# A nanobody against a SnoaL-like polyketide cyclase

This site on a SnoaL-like polyketide cyclase from Bacteroidales posed a mixed chemical problem. A helix and its neighbouring loops offered greasy methionine, leucine, phenylalanine and proline side chains, but among them lay an aspartate and exposed backbone groups, which are costly to bury without polar partners.

Target sequence: MNTNRQLIEQFLQFINTGDAAIGKPIISDDVIFYAPTSPEPMKGFEGYMGVLAMMRGAMPDIQWKIEETISEGDKILVRYTMTGTQTQPLMGMPATGKKICVTAMNIYEFKDGKIIREHGLPDMFSLLMQLGVIPAPGQ

Starting nanobody, numbered sequentially rather than by an antibody scheme: QVQLVESGGGLVQAGDSLRLSCAASGRTDGLHQVGWFRQAPGKERERVASIYASPDIADYADSVKGRFTISRDNAKRTLYLQMNTLKPEDTAVYYCAAVDPGFEVYWGQGTQVTVSS

Predicted structure:
Amino acid sequence: MNTNRQLIEQFLQFINTGDAAIGKPIISDDVIFYAPTSPEPMKGFEGYMGVLAMMRGAMPDIQWKIEETISEGDKILVRYTMTGTQTQPLMGMPATGKKICVTAMNIYEFKDGKIIREHGLPDMFSLLMQLGVIPAPGQ
Amino acid sequence: QVQLVESGGGLVQAGDSLRLSCAASGRTDGLHQVGWFRQAPGKERERVASIYASPDIADYADSVKGRFTISRDNAKRTLYLQMNTLKPEDTAVYYCAAVDPGFEVYWGQGTQVTVSS
Repeated sequence: MNTNRQLIEQFLQFINTGDAAIGKPIISDDVIFYAPTSPEPMKGFEGYMGVLAMMRGAMPDIQWKIEETISEGDKILVRYTMTGTQTQPLMGMPATGKKICVTAMNIYEFKDGKIIREHGLPDMFSLLMQLGVIPAPGQ
Repeated sequence: QVQLVESGGGLVQAGDSLRLSCAASGRTDGLHQVGWFRQAPGKERERVASIYASPDIADYADSVKGRFTISRDNAKRTLYLQMNTLKPEDTAVYYCAAVDPGFEVYWGQGTQVTVSS
């Protein structure tokens, strides 16, 4: 059985490669996750793969780097730097060709050697401003 | 379809305090992140402070850390910016902003803050 810290390390490999064989053993079949792409929680490993594929499809060079972690019981907070170049459309936004460097904070919950919950908190203001899709107020 | 309306701006002297308010209306459930931006004449717009809708994690520009506090009242659908120890460099139009899950950004019309020395 892997420690929760080891699960985070493997999860990082999963999101940085998109390799389902890395992610599937460490993510509960009943995982629930929250992302800014929906007000409702999403469920299951296939839901995870869908969101990751959308992000990696829009930004094939996307990478997450762990900056720090804070652990308490069966929870770990991870602060990431997320980098990538948007070369394909994303959520209806046309390809911008722009590079991003954005902070994201994710809270993970663990049970029985697997991730059972994730709450993702990317800095969406920074993301959208760096992609140039936020118009300046008061033009 | 969220509307944001700022209030509380004005002319003050250096060292004074002001509290800005941003009233939100429309479909405000599900907002991801809300915040305050400012734009001084001839300068680029900058983020002053922001807070996630849940949980309440706040972020501040280095230039305002320790002087400004962002907060909100969910029952009143109102975002606040308490600005203490104001400096002439804080002179700007202050804008309220919000981001929803559809990657839509909503802006208020802005409120002028002028700090005289």

Every structure and outcome here was computed, not measured in a laboratory. Each trial made one or two replacements in the incumbent, the best design so far, and was judged against it.

## The helix and its polar edge

The first trial was S50M+V105A. The binder's S50, in CDR2, had rested against target F125, and its V105, in CDR3, against target I134. When it came to this pair, predicted binding got far worse. No reliable pose emerged, so crowding by the methionine could not be distinguished from lost packing at the alanine.

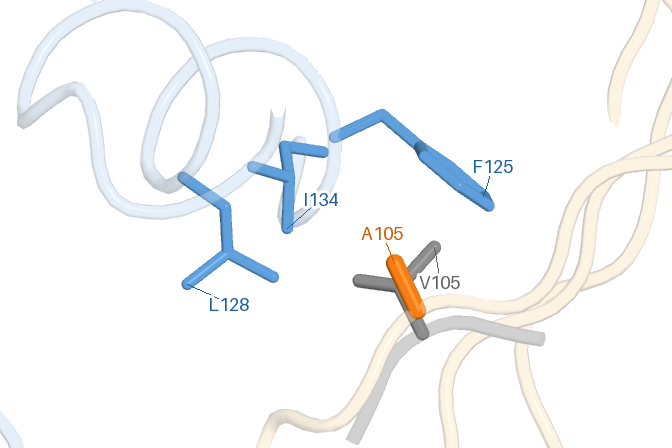
The binder's V105A is shown with target F125, L128 and I134, with the old side chain gray, the new one orange and target residues blue. These views use one predicted model apiece and draw its polar contacts as dashes; the discussion ignores those that don't recur across predictions.

Q33L changed a CDR1 glutamine that had hydrogen-bonded to target D123 and the backbone of M124 and F125, while also leaning on F125. Where this replacement was made, predicted affinity fell steeply. The binder could not be placed with confidence, probably because leucine, though similar in size, can make none of those hydrogen bonds.

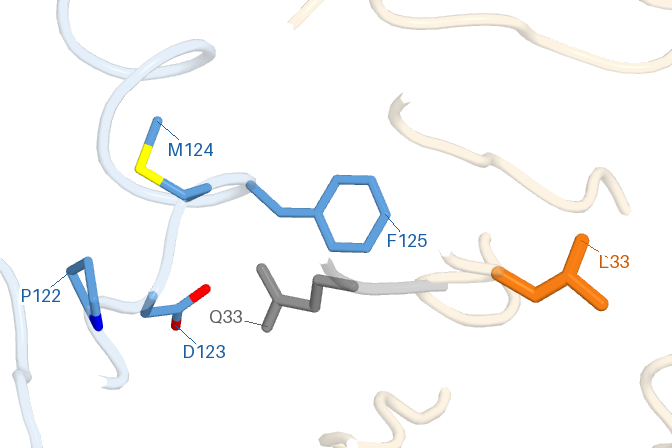
Q33L is laid onto the earlier design's pose beside target P122, D123, M124 and F125.

## CDR2 and the methionine-rich patch

Y52F+F103K altered two loops. In CDR2, Y52 had lain against target L121 and P122 and hydrogen-bonded to the L121 backbone. In CDR3, F103 had nestled among target L90, M91, M93, M124 and L128. In summary, the pair was a predicted setback. The binder's F52 kept the packing and reached target D123 but lost the hydrogen bond, K103 found no steady partner, and binder P101 left target S38. Either the missing hydroxyl or the charge at a greasy patch could have been responsible.

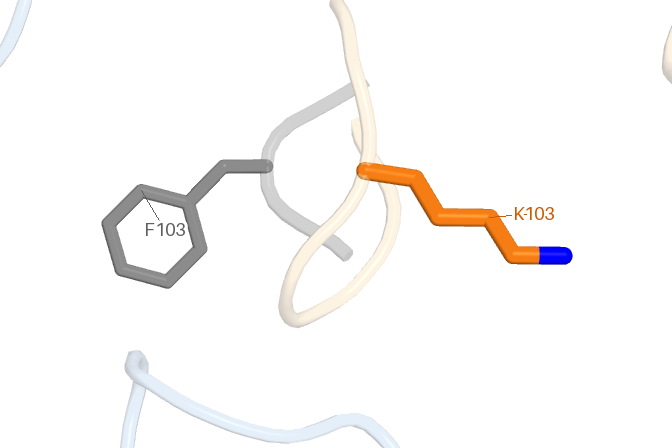
F103K is shown with the old binder laid onto the new pose and no target residue near enough to draw.

V34I+S50W enlarged two binder residues near target F125, which V34 of CDR1 had only grazed and S50 had sat against. Following these replacements, the binder was expected to bind more weakly. I34 still grazed target F125, while W50 merely brushed target D123. Nearby, framework R47 traded its hydrogen bond to target S126 for contact with F125. The tryptophan may have been too bulky, but it was not tested alone.

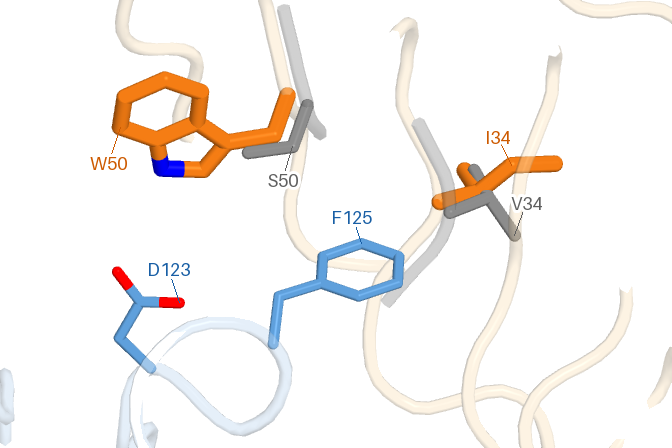
S50W and V34I appear with target D123 and F125.

F103E replaced only the CDR3 ring that had sat in the target's patch of leucines and methionines. What it did to modelled binding was weaken it. E103 retained just target M91 and M124, and binder R47 lost its hydrogen bond to target S126. A carboxylate probably paid for shedding water and got little back from such nonpolar neighbours.

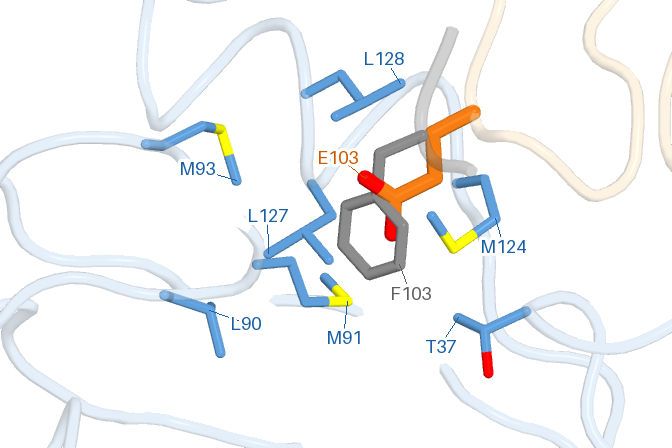
F103E is shown among target T37, L90, M91, M93, M124, L127 and L128.

## Around target F125 and the preceding strand

Q33K put a positive charge in place of the glutamine that had bonded to target D123 and the backbone of M124 and F125. What happened to predicted binding was that it went down sharply. No dependable pose was found, despite the chance of a salt bridge. Taken with the leucine result, this suggested a need for glutamine's amide, which both donates and accepts hydrogen bonds.

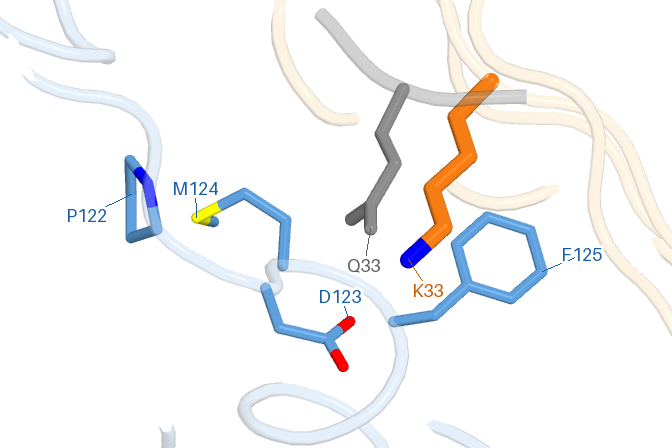
Q33K is shown beside target P122, D123, M124 and F125.

A97M+V99W added bulk to CDR3, where A97 had touched target F125 and V99 had touched both F125 and L128. When it came to these replacements, computed binding got much worse. The complex had no convincing arrangement. Crowding against the helix was plausible, though this trial could not assign it to either residue.

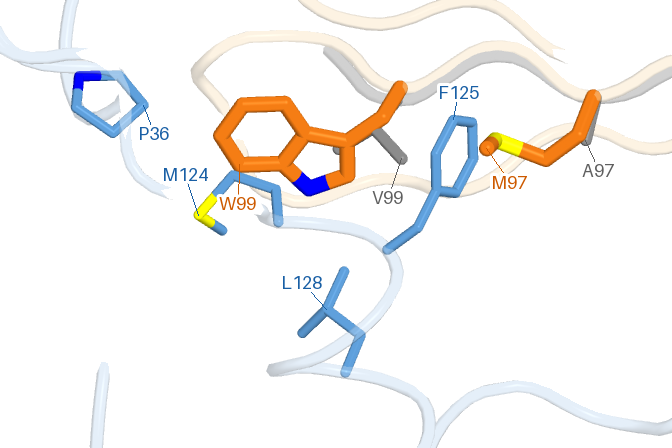
V99W and A97M are laid onto the earlier design's pose near target P36, M124, F125 and L128.

Y52K removed the CDR2 tyrosine that had covered target L121 and P122 and bonded to the L121 backbone. Where lysine stood in, predicted affinity dropped a long way. K52 touched target L121 and D123 but made no such bond. Binder H32 also lost its hold on target P122 and M124, and framework F37 parted from target M129. The tyrosine seemed to help seat the wider interface.

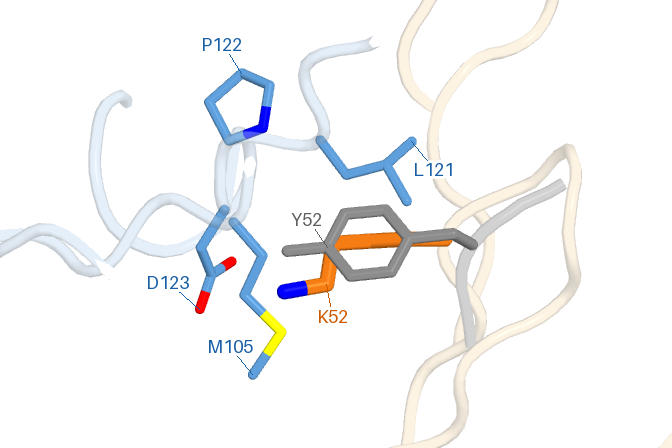
Y52K appears with target M105, L121, P122 and D123.

V34T introduced a hydroxyl at the CDR1 valine that had only skimmed target F125. The predicted result amounted to a neutral change, and the incumbent stayed. T34 made the same glancing contact, so a side chain of similar shape presumably had little to disturb.

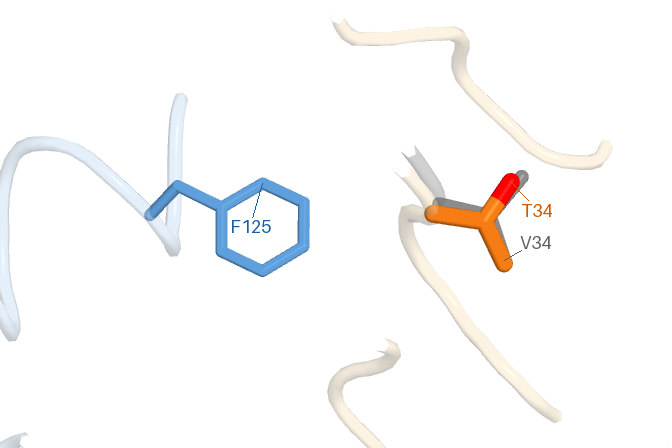
V34T is shown next to target F125.

A97M, this time alone, lengthened the CDR3 alanine that had abutted target F125. Following this replacement, the binder was predicted to bind far more weakly. Again no trustworthy pose emerged, suggesting room for little more than a methyl group. A97M could thus account for the earlier result with V99W, leaving the tryptophan's own effect unknown.

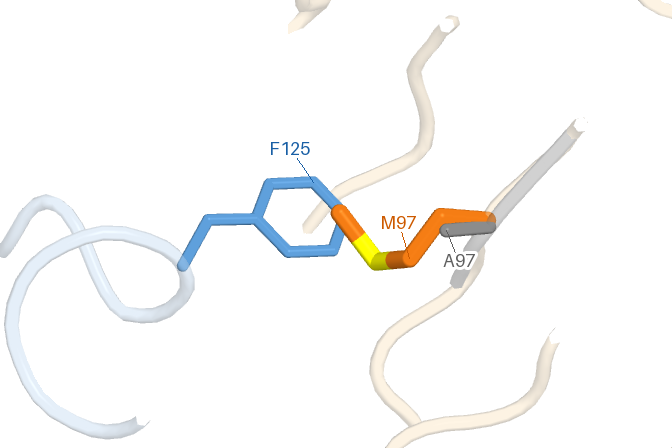
A97M is laid onto the earlier design's pose beside target F125.

## CDR1 and CDR3 around target M124

H32Y exchanged one CDR1 ring for another. The histidine had contacted target P36, L121 and M124 and hydrogen-bonded to the P122 backbone. What the replacement did to predicted binding was strengthen it, and this variant became the incumbent. Y32 kept those interactions and also packed against target P122, although binder R47 lost its bond to target S126 and binder I57 left target M105. The larger ring probably covered this nonpolar surface better without sacrificing the backbone bond.

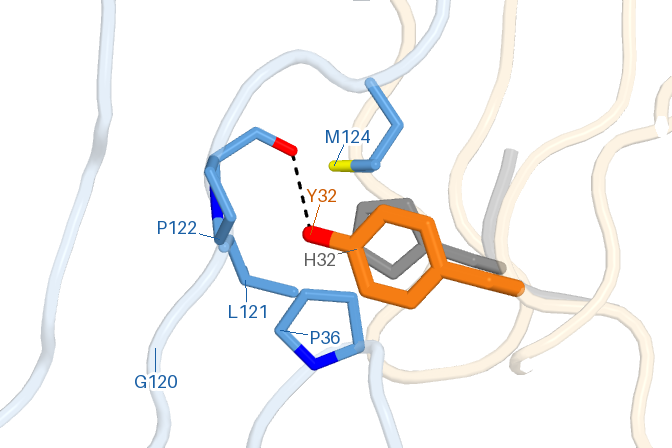
H32Y is shown with target P36, G120, L121, P122 and M124.

Y32V put a short, branched side chain where that tyrosine had spanned target P36, L121, P122 and M124. With valine there, modelled binding went down. V32 reached only target P36 and lacked the backbone bond, apparently being too short to bridge the surface. A new hydrogen bond from binder Y52 to the target's D123 backbone did not make up the loss.

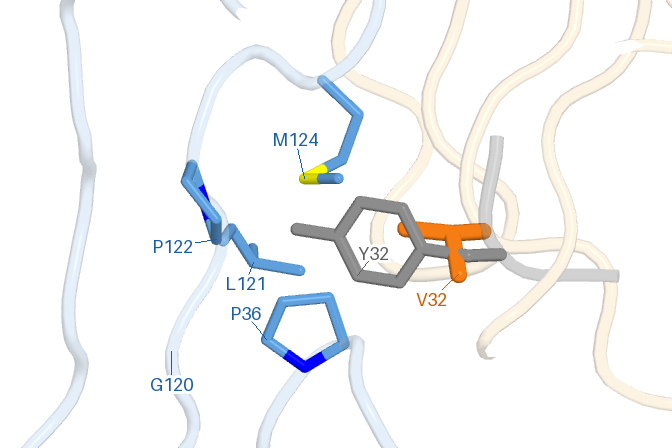
Y32V appears beside target P36, G120, L121, P122 and M124.

F103P replaced the CDR3 phenylalanine, which in this incumbent had touched target T37 as well as L90, M91, M93, M124 and L128. When it came to proline, predicted binding stayed about where it was, and the replacement was not carried forward. P103 kept target M93, M124 and L128, while binder Y32 stopped packing against target P122. Set beside the charged variants, this suggested that nonpolar character mattered more here than an aromatic ring.

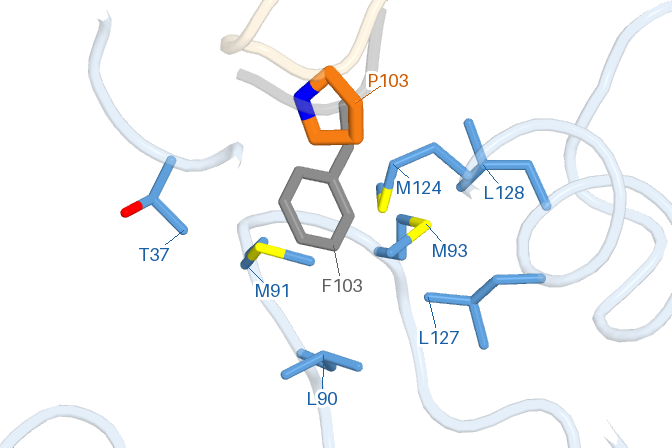
F103P is shown among target T37, L90, M91, M93, M124, L127 and L128.

Y32Q offered a flexible amide in place of the ring that had lain across target P36, L121, P122 and M124 and bonded to the P122 backbone. Where it was made, expected affinity declined. Q32 only brushed target P36, S38 and P39. Binder Y52 picked up a bond to the target's P122 backbone, but framework R45 and Y95 no longer packed against target P137. Hydrogen-bonding ability alone was apparently no substitute for a broad ring.

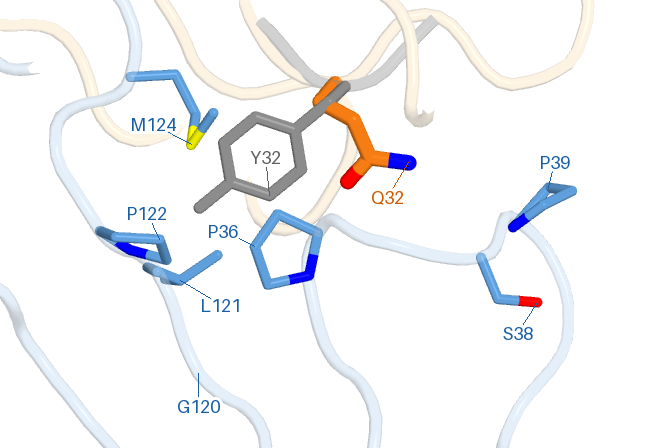
Y32Q is shown with target P36, S38, P39, L121, P122 and M124.

V99I+P101Y changed two CDR3 residues. V99 had rested on target F125 and L128, and P101 on the target loop at T37, S38 and P39. In summary, the pair was a predicted improvement, and it became the incumbent. I99 added target M124 to its contacts and Y101 added target P36. Binder F103 shifted from target T37 to P36, while binder Y32 gave up packing on target L121 and P122. Fuller coverage of helix and loop was the likely benefit, but neither replacement could be credited alone.

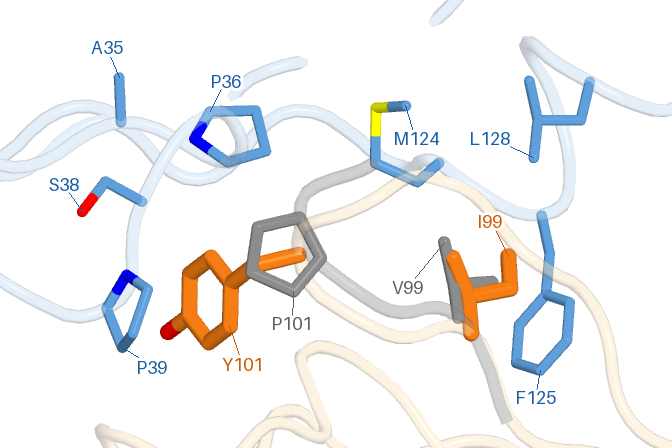
P101Y and V99I appear with target A35, P36, S38, P39, M124, F125 and L128.

## The interface as a whole

The best design carried H32Y+V99I+P101Y. Its interface was modelled with confidence, and it was predicted to bind far better than the starting nanobody.

Final sequence: QVQLVESGGGLVQAGDSLRLSCAASGRTDGLYQVGWFRQAPGKERERVASIYASPDIADYADSVKGRFTISRDNAKRTLYLQMNTLKPEDTAVYYCAAIDYGFEVYWGQGTQVTVSS

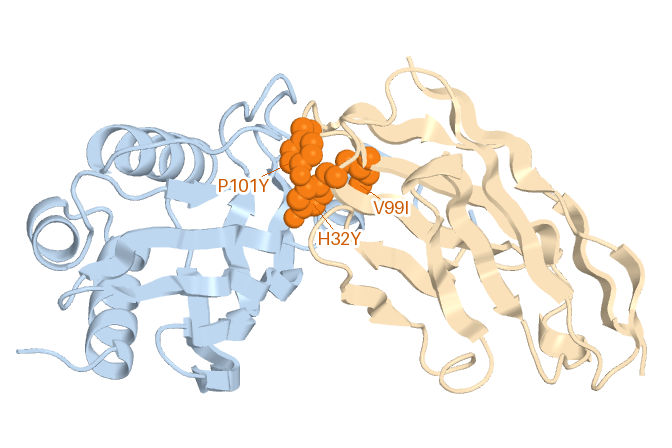
The final complex is shown with the target pale blue, the binder pale orange and the side chains that differ from the start as orange spheres.

The predictions favoured a precise polar centre surrounded by nonpolar packing. At the centre, they preferred glutamine at binder position 33, bonding to target D123 and the helix backbone, and tyrosines at 32 and 52, each combining ring contact with a hydrogen bond to the target strand. Framework R47 formed a salt bridge with target D123, though it was never varied. In CDR3, they favoured a small alanine at 97, isoleucine at 99 together with tyrosine at 101, and a nonpolar residue at 103.

They argued against leucine or lysine at binder position 33, giving up the ring at 32, lysine at 52, and charge at 103. Long side chains facing target F125 were also disfavoured, clearly for methionine at binder position 97 and more tentatively at 50, where larger residues were tried only alongside other replacements.